Client: The site on L-2,4-diaminobutyric acid acetyltransferase mixes charged and polar side chains with hydrophobic ones, spread over strands, a helix and loops. How does a nanobody cover the greasy parts without stranding a charge or a hydrogen-bonding group away from water?

The target is: MNDPRTPLATLRTPRPADAPAVWRLVRDSDILDTNSLYYYHLWFRDFAATSVVAETDDGQVIGFVTAYIRPSRPDTLMAWQSAVDPAHRAPGLATRMMHELADRAAGLGATCVETTVNPGNRAVALMLRRFAHERGLDVHTEVLFTAEDFAGDEGHEAHPPEVLYRMTPAVPAPVPAASDSASASASDSASAPAPAVAAHAR

The starting nanobody is: EVQLVESGGGVVQPGRSLRLSCAASGFTLSNYSMHWVRQAPGKGLEWIGNIDVEEFTKYNPSLKSLVTISRDDSTNTLYLQMNSLRAEDTAIYYCARYDLDAGGTVYWGKGTLVTVSS

Consultant: We can compare each candidate with the template, meaning the best design so far. The structures and binding effects are model predictions, and experiments might show something different. Numbering is sequential along each chain and follows no antibody scheme.

Client: Take Gly103Tyr, in the binder's CDR3. The glycine only grazes target Arg73.

Consultant: The predicted effect is neutral, so the starting design remains the template. Tyrosine also just brushes Arg73, apparently making little use of its ring. Binder Lys58 gains a salt bridge to target Asp138, without net benefit.

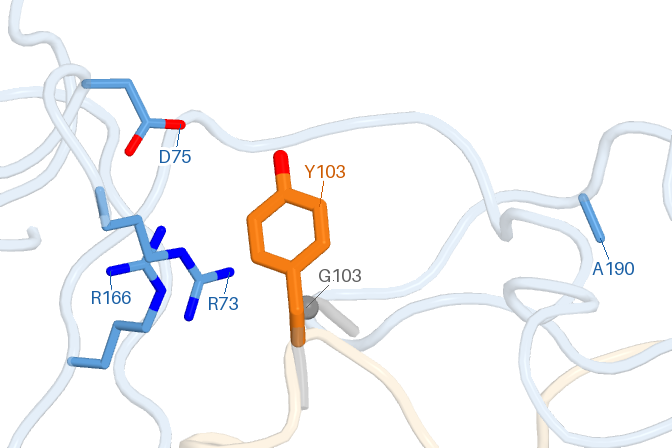
Gly103Tyr with target Arg73, Asp75 and Arg166, showing the old residue in gray, the new in orange and the target's in blue. The close-ups each come from a single predicted structure, whose polar contacts are dashed; some don't hold up in repeat predictions, and the text doesn't count them.

Client: What about Asp101Lys, also in CDR3? The aspartate rests against target Leu144.

Consultant: That is expected to help, and it becomes the template. Lysine keeps the Leu144 contact and lies against target Glu142, forming a salt bridge and a backbone hydrogen bond. Reversing the charge probably suits a loop that already holds binder Asp99 near that glutamate.

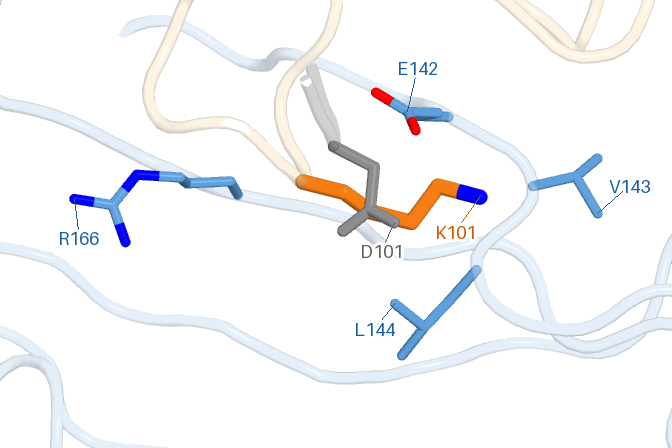
Asp101Lys with target Glu142, Val143, Leu144 and Arg166.

Client: Now Ser33Thr, Val53Leu and Thr105Val together. Ser33 in CDR1 grazes target Thr141. Val53 in CDR2 makes a backbone hydrogen bond to Thr141 and nestles against it and target Glu142 and Val163. Thr105 in CDR3 has no lasting contact.

Consultant: The predicted effect is strongly negative, and the template stays. The binder cannot be placed reliably, so there are no new contacts to read. Leucine may fit poorly in the valine's space, but the blame cannot be assigned to one change.

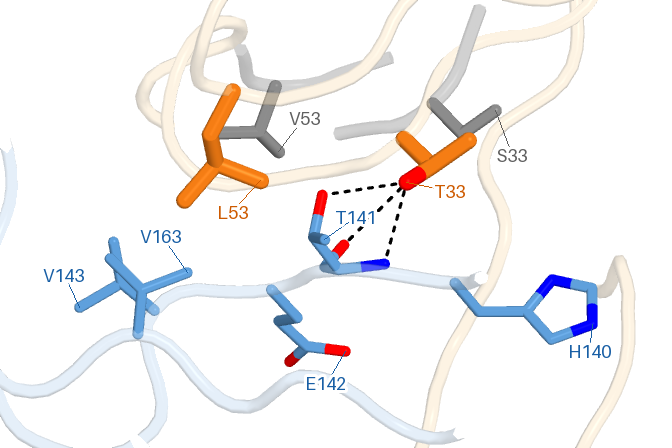
Val53Leu and Ser33Thr with target His140, Thr141, Glu142 and Val163.

Client: And Thr105Leu alone, replacing that unengaged threonine?

Consultant: It is predicted to stabilize the complex and is carried forward. Leucine only skims target Ala190, while binder Lys101 loses its packing and backbone bond with target Glu142, and binder Leu45 leaves target Val175. These contacts do not explain the gain.

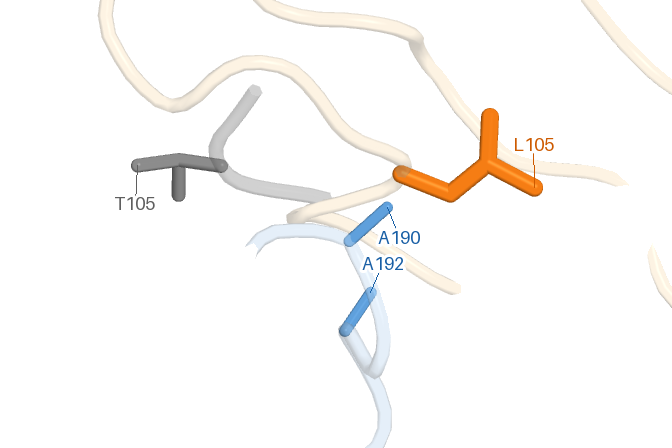
Thr105Leu with target Ala190 and Ala192, the old binder overlaid on the new pose.

Client: Tyr98 in CDR3 lies against target His140. What does Tyr98Val do?

Consultant: It is expected to hurt, so tyrosine stays. Valine loses His140 and scarcely reaches target Glu142, although binder Lys101 regains some packing. A short, branched side chain probably cannot span the distance to the histidine as an aromatic ring does.

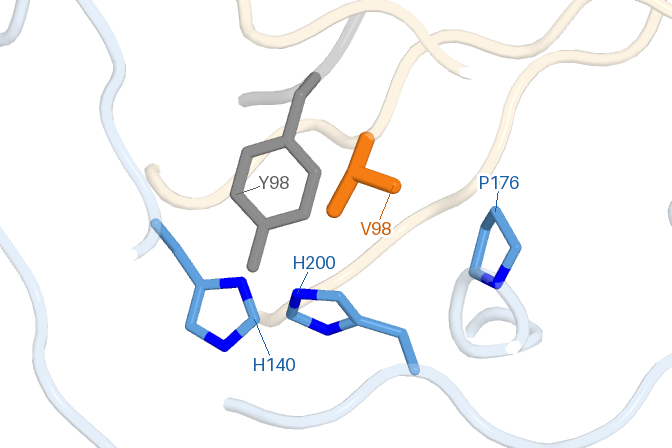
Tyr98Val with target His140, Pro176 and His200.

Client: How about Leu100Arg? This CDR3 leucine sits among target His140, Thr141, Glu142, Leu164 and Arg166, with a backbone hydrogen bond to Glu142.

Consultant: Little difference is expected, and the template holds. Arginine lies against Glu142, makes a salt bridge to it and forms a backbone hydrogen bond with target Arg73. Binder Ser33 gains hydrogen bonds to Thr141. The new polar contacts seem to roughly repay the lost packing.

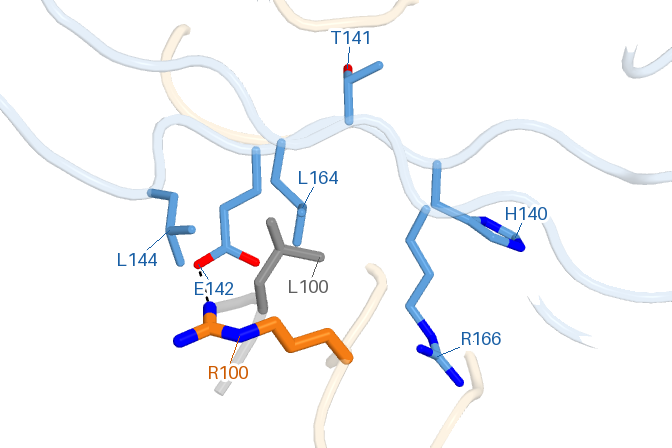
Leu100Arg with target His140, Thr141, Glu142, Leu164 and Arg166.

Client: Another candidate combines Tyr98Phe, Leu100Ile and Gly103Ser. The tyrosine meets target His140, the leucine fills the patch just described, and the glycine now grazes target Ala190.

Consultant: The predicted effect is positive, and all three enter the template. Phe98 keeps His140, suggesting that this contact needs no hydroxyl. Ile100 keeps the leucine's partners, and Ser103 adds a hydrogen bond to target Arg73. That bond may contribute, but this candidate cannot separate the changes.

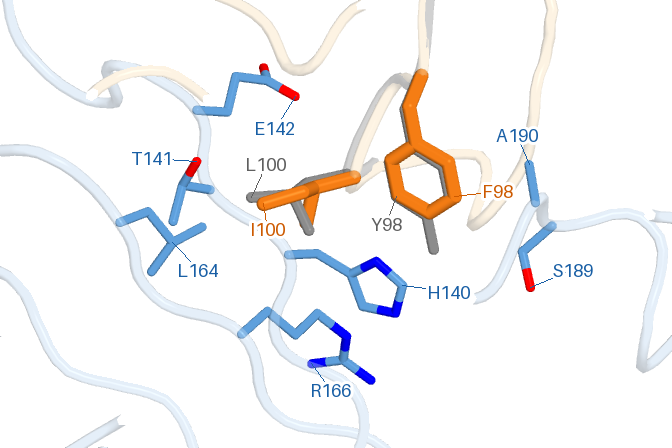
Leu100Ile and Tyr98Phe with target His140, Glu142, Leu164 and Arg166.

Client: What of Val53Lys? The valine still touches target Thr141, Glu142 and Val163, with its backbone bond to Thr141.

Consultant: It is predicted to destabilize the complex severely, so valine stays. No trustworthy arrangement emerges. A long, charged side chain probably fits badly so close to the target's strands. A need for compactness would also fit the earlier candidate containing Leu53.

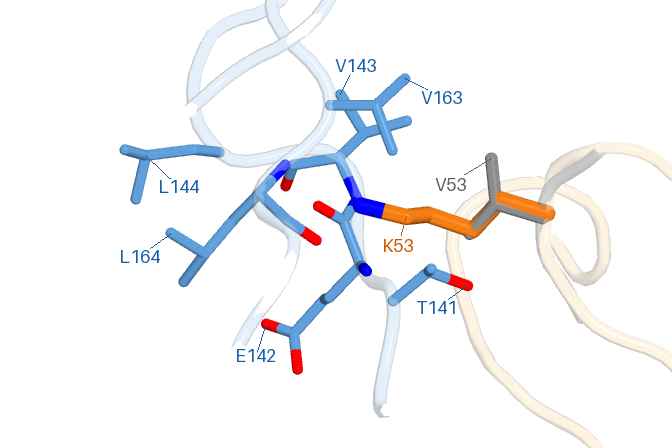
Val53Lys with target Thr141, Glu142 and Val163, the variant overlaid on the earlier pose.

Client: Consider Phe98Val, Ile100Leu and Ser103Tyr. These residues currently engage target His140, the patch around target Leu164, and target Arg73, respectively.

Consultant: Together they are expected to hurt badly, and none is kept. Val98 loses His140, Leu100 retains the same partners, and Tyr103 leans on Arg73 without the hydrogen bond. A renewed salt bridge from binder Lys101 to target Glu142 does not compensate. Losing the ring at 98 probably contributes, given the result for Tyr98Val alone.

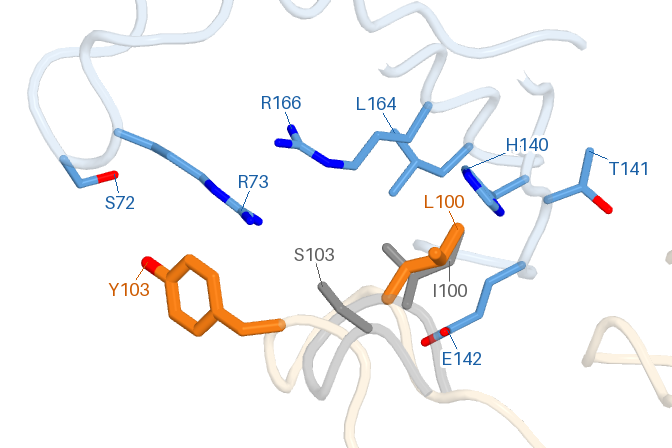
Ile100Leu and Ser103Tyr with target Arg73, His140, Glu142 and Leu164.

Client: Next come Asn31Gln, Glu54Asn and Ser103Leu. Asn31 in CDR1 touches target Val143 and bonds to it backbone to backbone. Glu54 in CDR2 touches and hydrogen-bonds to target Tyr165, and Ser103 bonds to target Arg73.

Consultant: The predicted effect is about neutral, leaving the template unchanged, though the binder sits differently. Gln31 preserves the Val143 contacts. Asn54 bonds to Tyr165 and the backbone of target Pro119. Leu103 trades the Arg73 bond for packing against target His140, Arg166 and Thr168. Gains and losses may cancel.

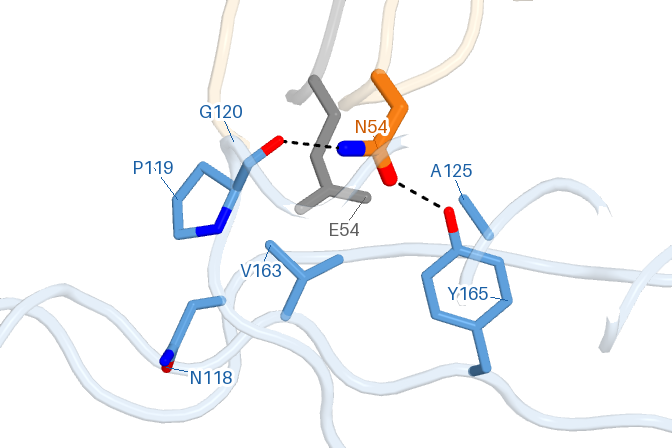
Glu54Asn with target Pro119, Gly120 and Tyr165.

Client: And Ser33Glu? That CDR1 serine makes only glancing contact with target Thr141.

Consultant: This is predicted to stabilize the complex and joins the template. Glutamate lies against target His140 and hydrogen-bonds both to it and to the backbone of Thr141. Its greater length probably brings acceptor oxygens to groups that serine does not reach in the template.

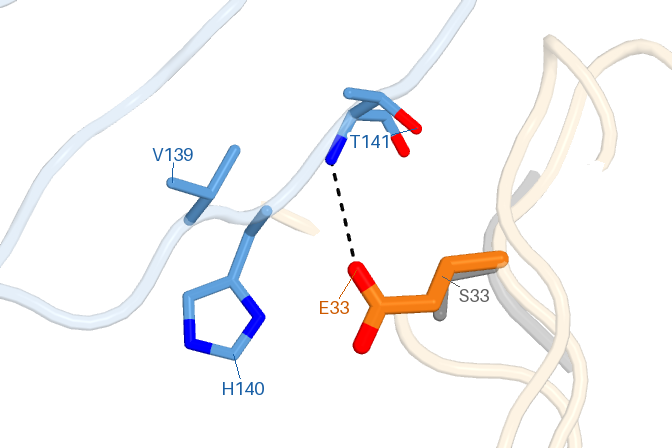
Ser33Glu with target Val139, His140 and Thr141.

Client: What happens with Ile100Leu alone? Isoleucine contacts target His140, Thr141, Glu142, Leu164 and Arg166.

Consultant: The predicted effect is negative, so isoleucine stays. Leucine has the same neighbors and the same backbone bond to Glu142, so the contacts offer no explanation. Isoleucine's branch next to the backbone may improve the fit or steady the loop.

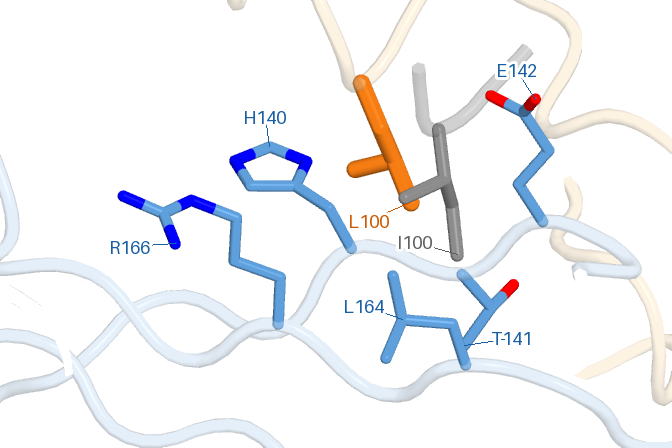
Ile100Leu with target His140, Thr141, Glu142, Leu164 and Arg166.

Client: How does Asn31Tyr fare, where the asparagine rests on target Val143 and pairs with its backbone?

Consultant: It is expected neither to help nor to hurt, and is not adopted. Tyrosine keeps those interactions and also reaches target Thr146. The bond uses main-chain atoms, which may be why asparagine, glutamine and tyrosine all support it.

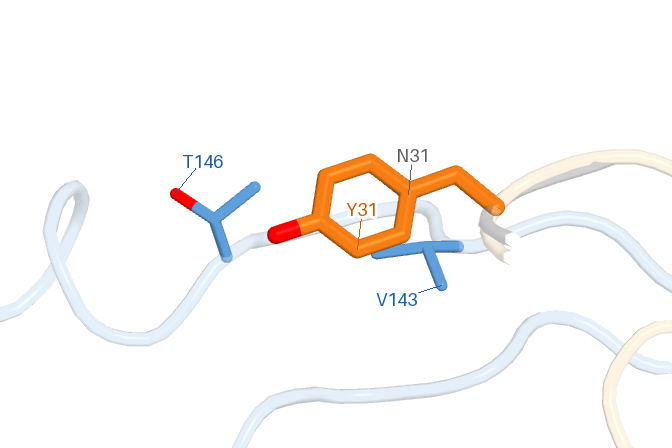
Asn31Tyr with target Val143 and Thr146, the old binder overlaid on the new pose.

Client: Suppose Asn31Tyr comes with Tyr32Arg and Phe56Ile. Asn31 meets target Val143, and its CDR1 neighbor Tyr32 meets target Glu142. Phe56 in CDR2 covers the target helix at Arg122, Ala125, Leu126 and Arg129.

Consultant: That candidate is predicted to destabilize the complex and is set aside. Tyr31 behaves as before and Arg32 gains a salt bridge to Glu142, but Ile56 retains only Arg129. Binder Lys58 loses its bridge to target Asp138, and binder Ile100 its backbone bond. Reduced helix coverage is a plausible cause, though Arg32 may share responsibility.

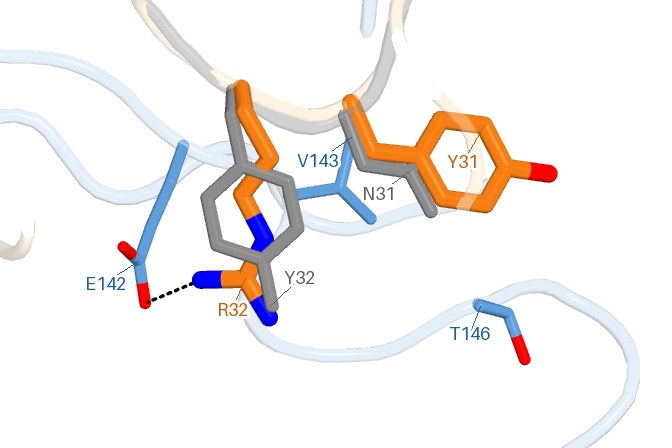
Asn31Tyr and Tyr32Arg with target Glu142, Val143 and Thr146, the old binder overlaid on the new pose.

Client: What about Glu54Asp? The glutamate now lies against target Tyr165, hydrogen-bonding to it and to the backbone of target Gly120.

Consultant: The complex is predicted to be about as stable, and the template stands. The shorter aspartate keeps only the Tyr165 hydrogen bond, and binder Lys58 loses its salt bridge. Glutamate, asparagine and aspartate all make that hydrogen bond, which may be enough here.

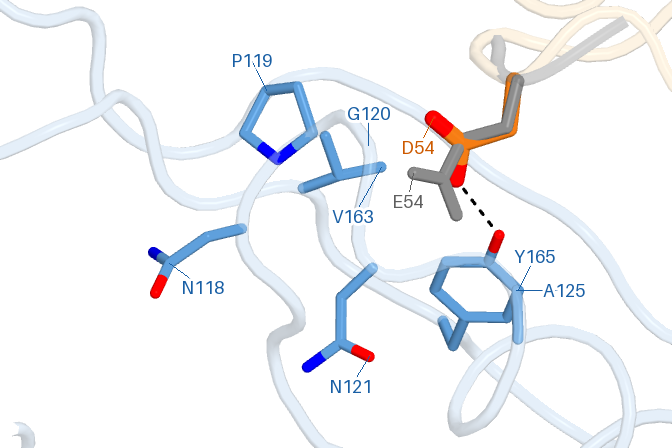
Glu54Asp with target Pro119, Gly120, Asn121 and Tyr165.

Client: And Phe56Gln, replacing the ring that lies across target Arg122, Ala125, Leu126 and Arg129?

Consultant: It is expected to hurt greatly, so phenylalanine stays. Glutamine finds no lasting contact, and the binder docks differently. The alanine, leucine and arginine stems probably favor a broad, nonpolar face, which glutamine lacks and isoleucine only partly supplies.

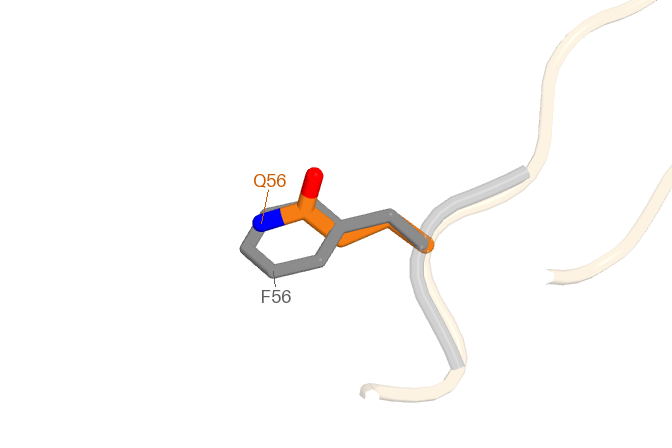
Phe56Gln, with the old binder overlaid on the new pose and no target residues drawn.

Client: Ala102 in CDR3 has no consistent partner on the target. What does Ala102Glu do?

Consultant: The predicted effect is negligible, and alanine is retained. Glutamate finds no partner either, so its charge probably stays in water.

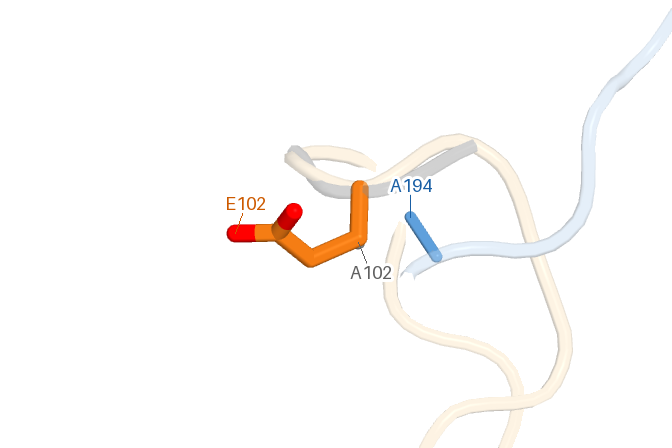
Ala102Glu with target Ala194, the old binder overlaid on the new pose.

Client: Which design comes out best overall?

Consultant: The current template, which carries Ser33Glu, Tyr98Phe, Leu100Ile, Asp101Lys, Gly103Ser and Thr105Leu. It is predicted to be far better than the start, and its interface is modelled with confidence.

Its sequence is: EVQLVESGGGVVQPGRSLRLSCAASGFTLSNYEMHWVRQAPGKGLEWIGNIDVEEFTKYNPSLKSLVTISRDDSTNTLYLQMNSLRAEDTAIYYCARFDIKASGLVYWGKGTLVTVSS

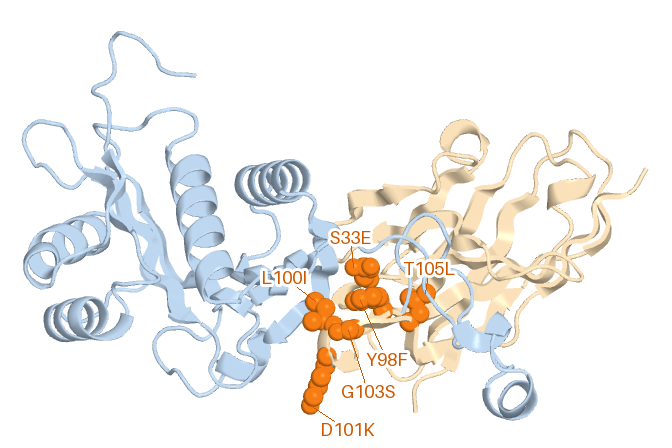
The whole final complex, with the target pale blue, the binder pale orange and side chains that differ from the start as orange spheres.

Client: So what does this target want from a binder?

Consultant: The predictions favor backbone hydrogen bonds from binder positions 31, 53 and 100 to the target strand running from Thr141 to Val143, supported by close packing. That means a compact valine at 53 and isoleucine in preference to leucine at 100. They also favor aromatic rings at 56, over the target helix, and at 98, against target His140.

Around that core, they favor glutamate at 33 to reach target His140 and Thr141, while several polar side chains at 54 can bond to target Tyr165. Binder Asp52 and Lys58 pair with target Arg129 and Asp138, although no candidate varies them. Binder Lys101 and Leu105 are each expected to help when introduced, yet neither has a steady contact in the final complex. Positions 31, 102 and 103 appear more tolerant.

The changes to avoid, on these predictions, are a long, charged residue at 53, a polar replacement for the ring at 56, and a small side chain in place of the ring at 98.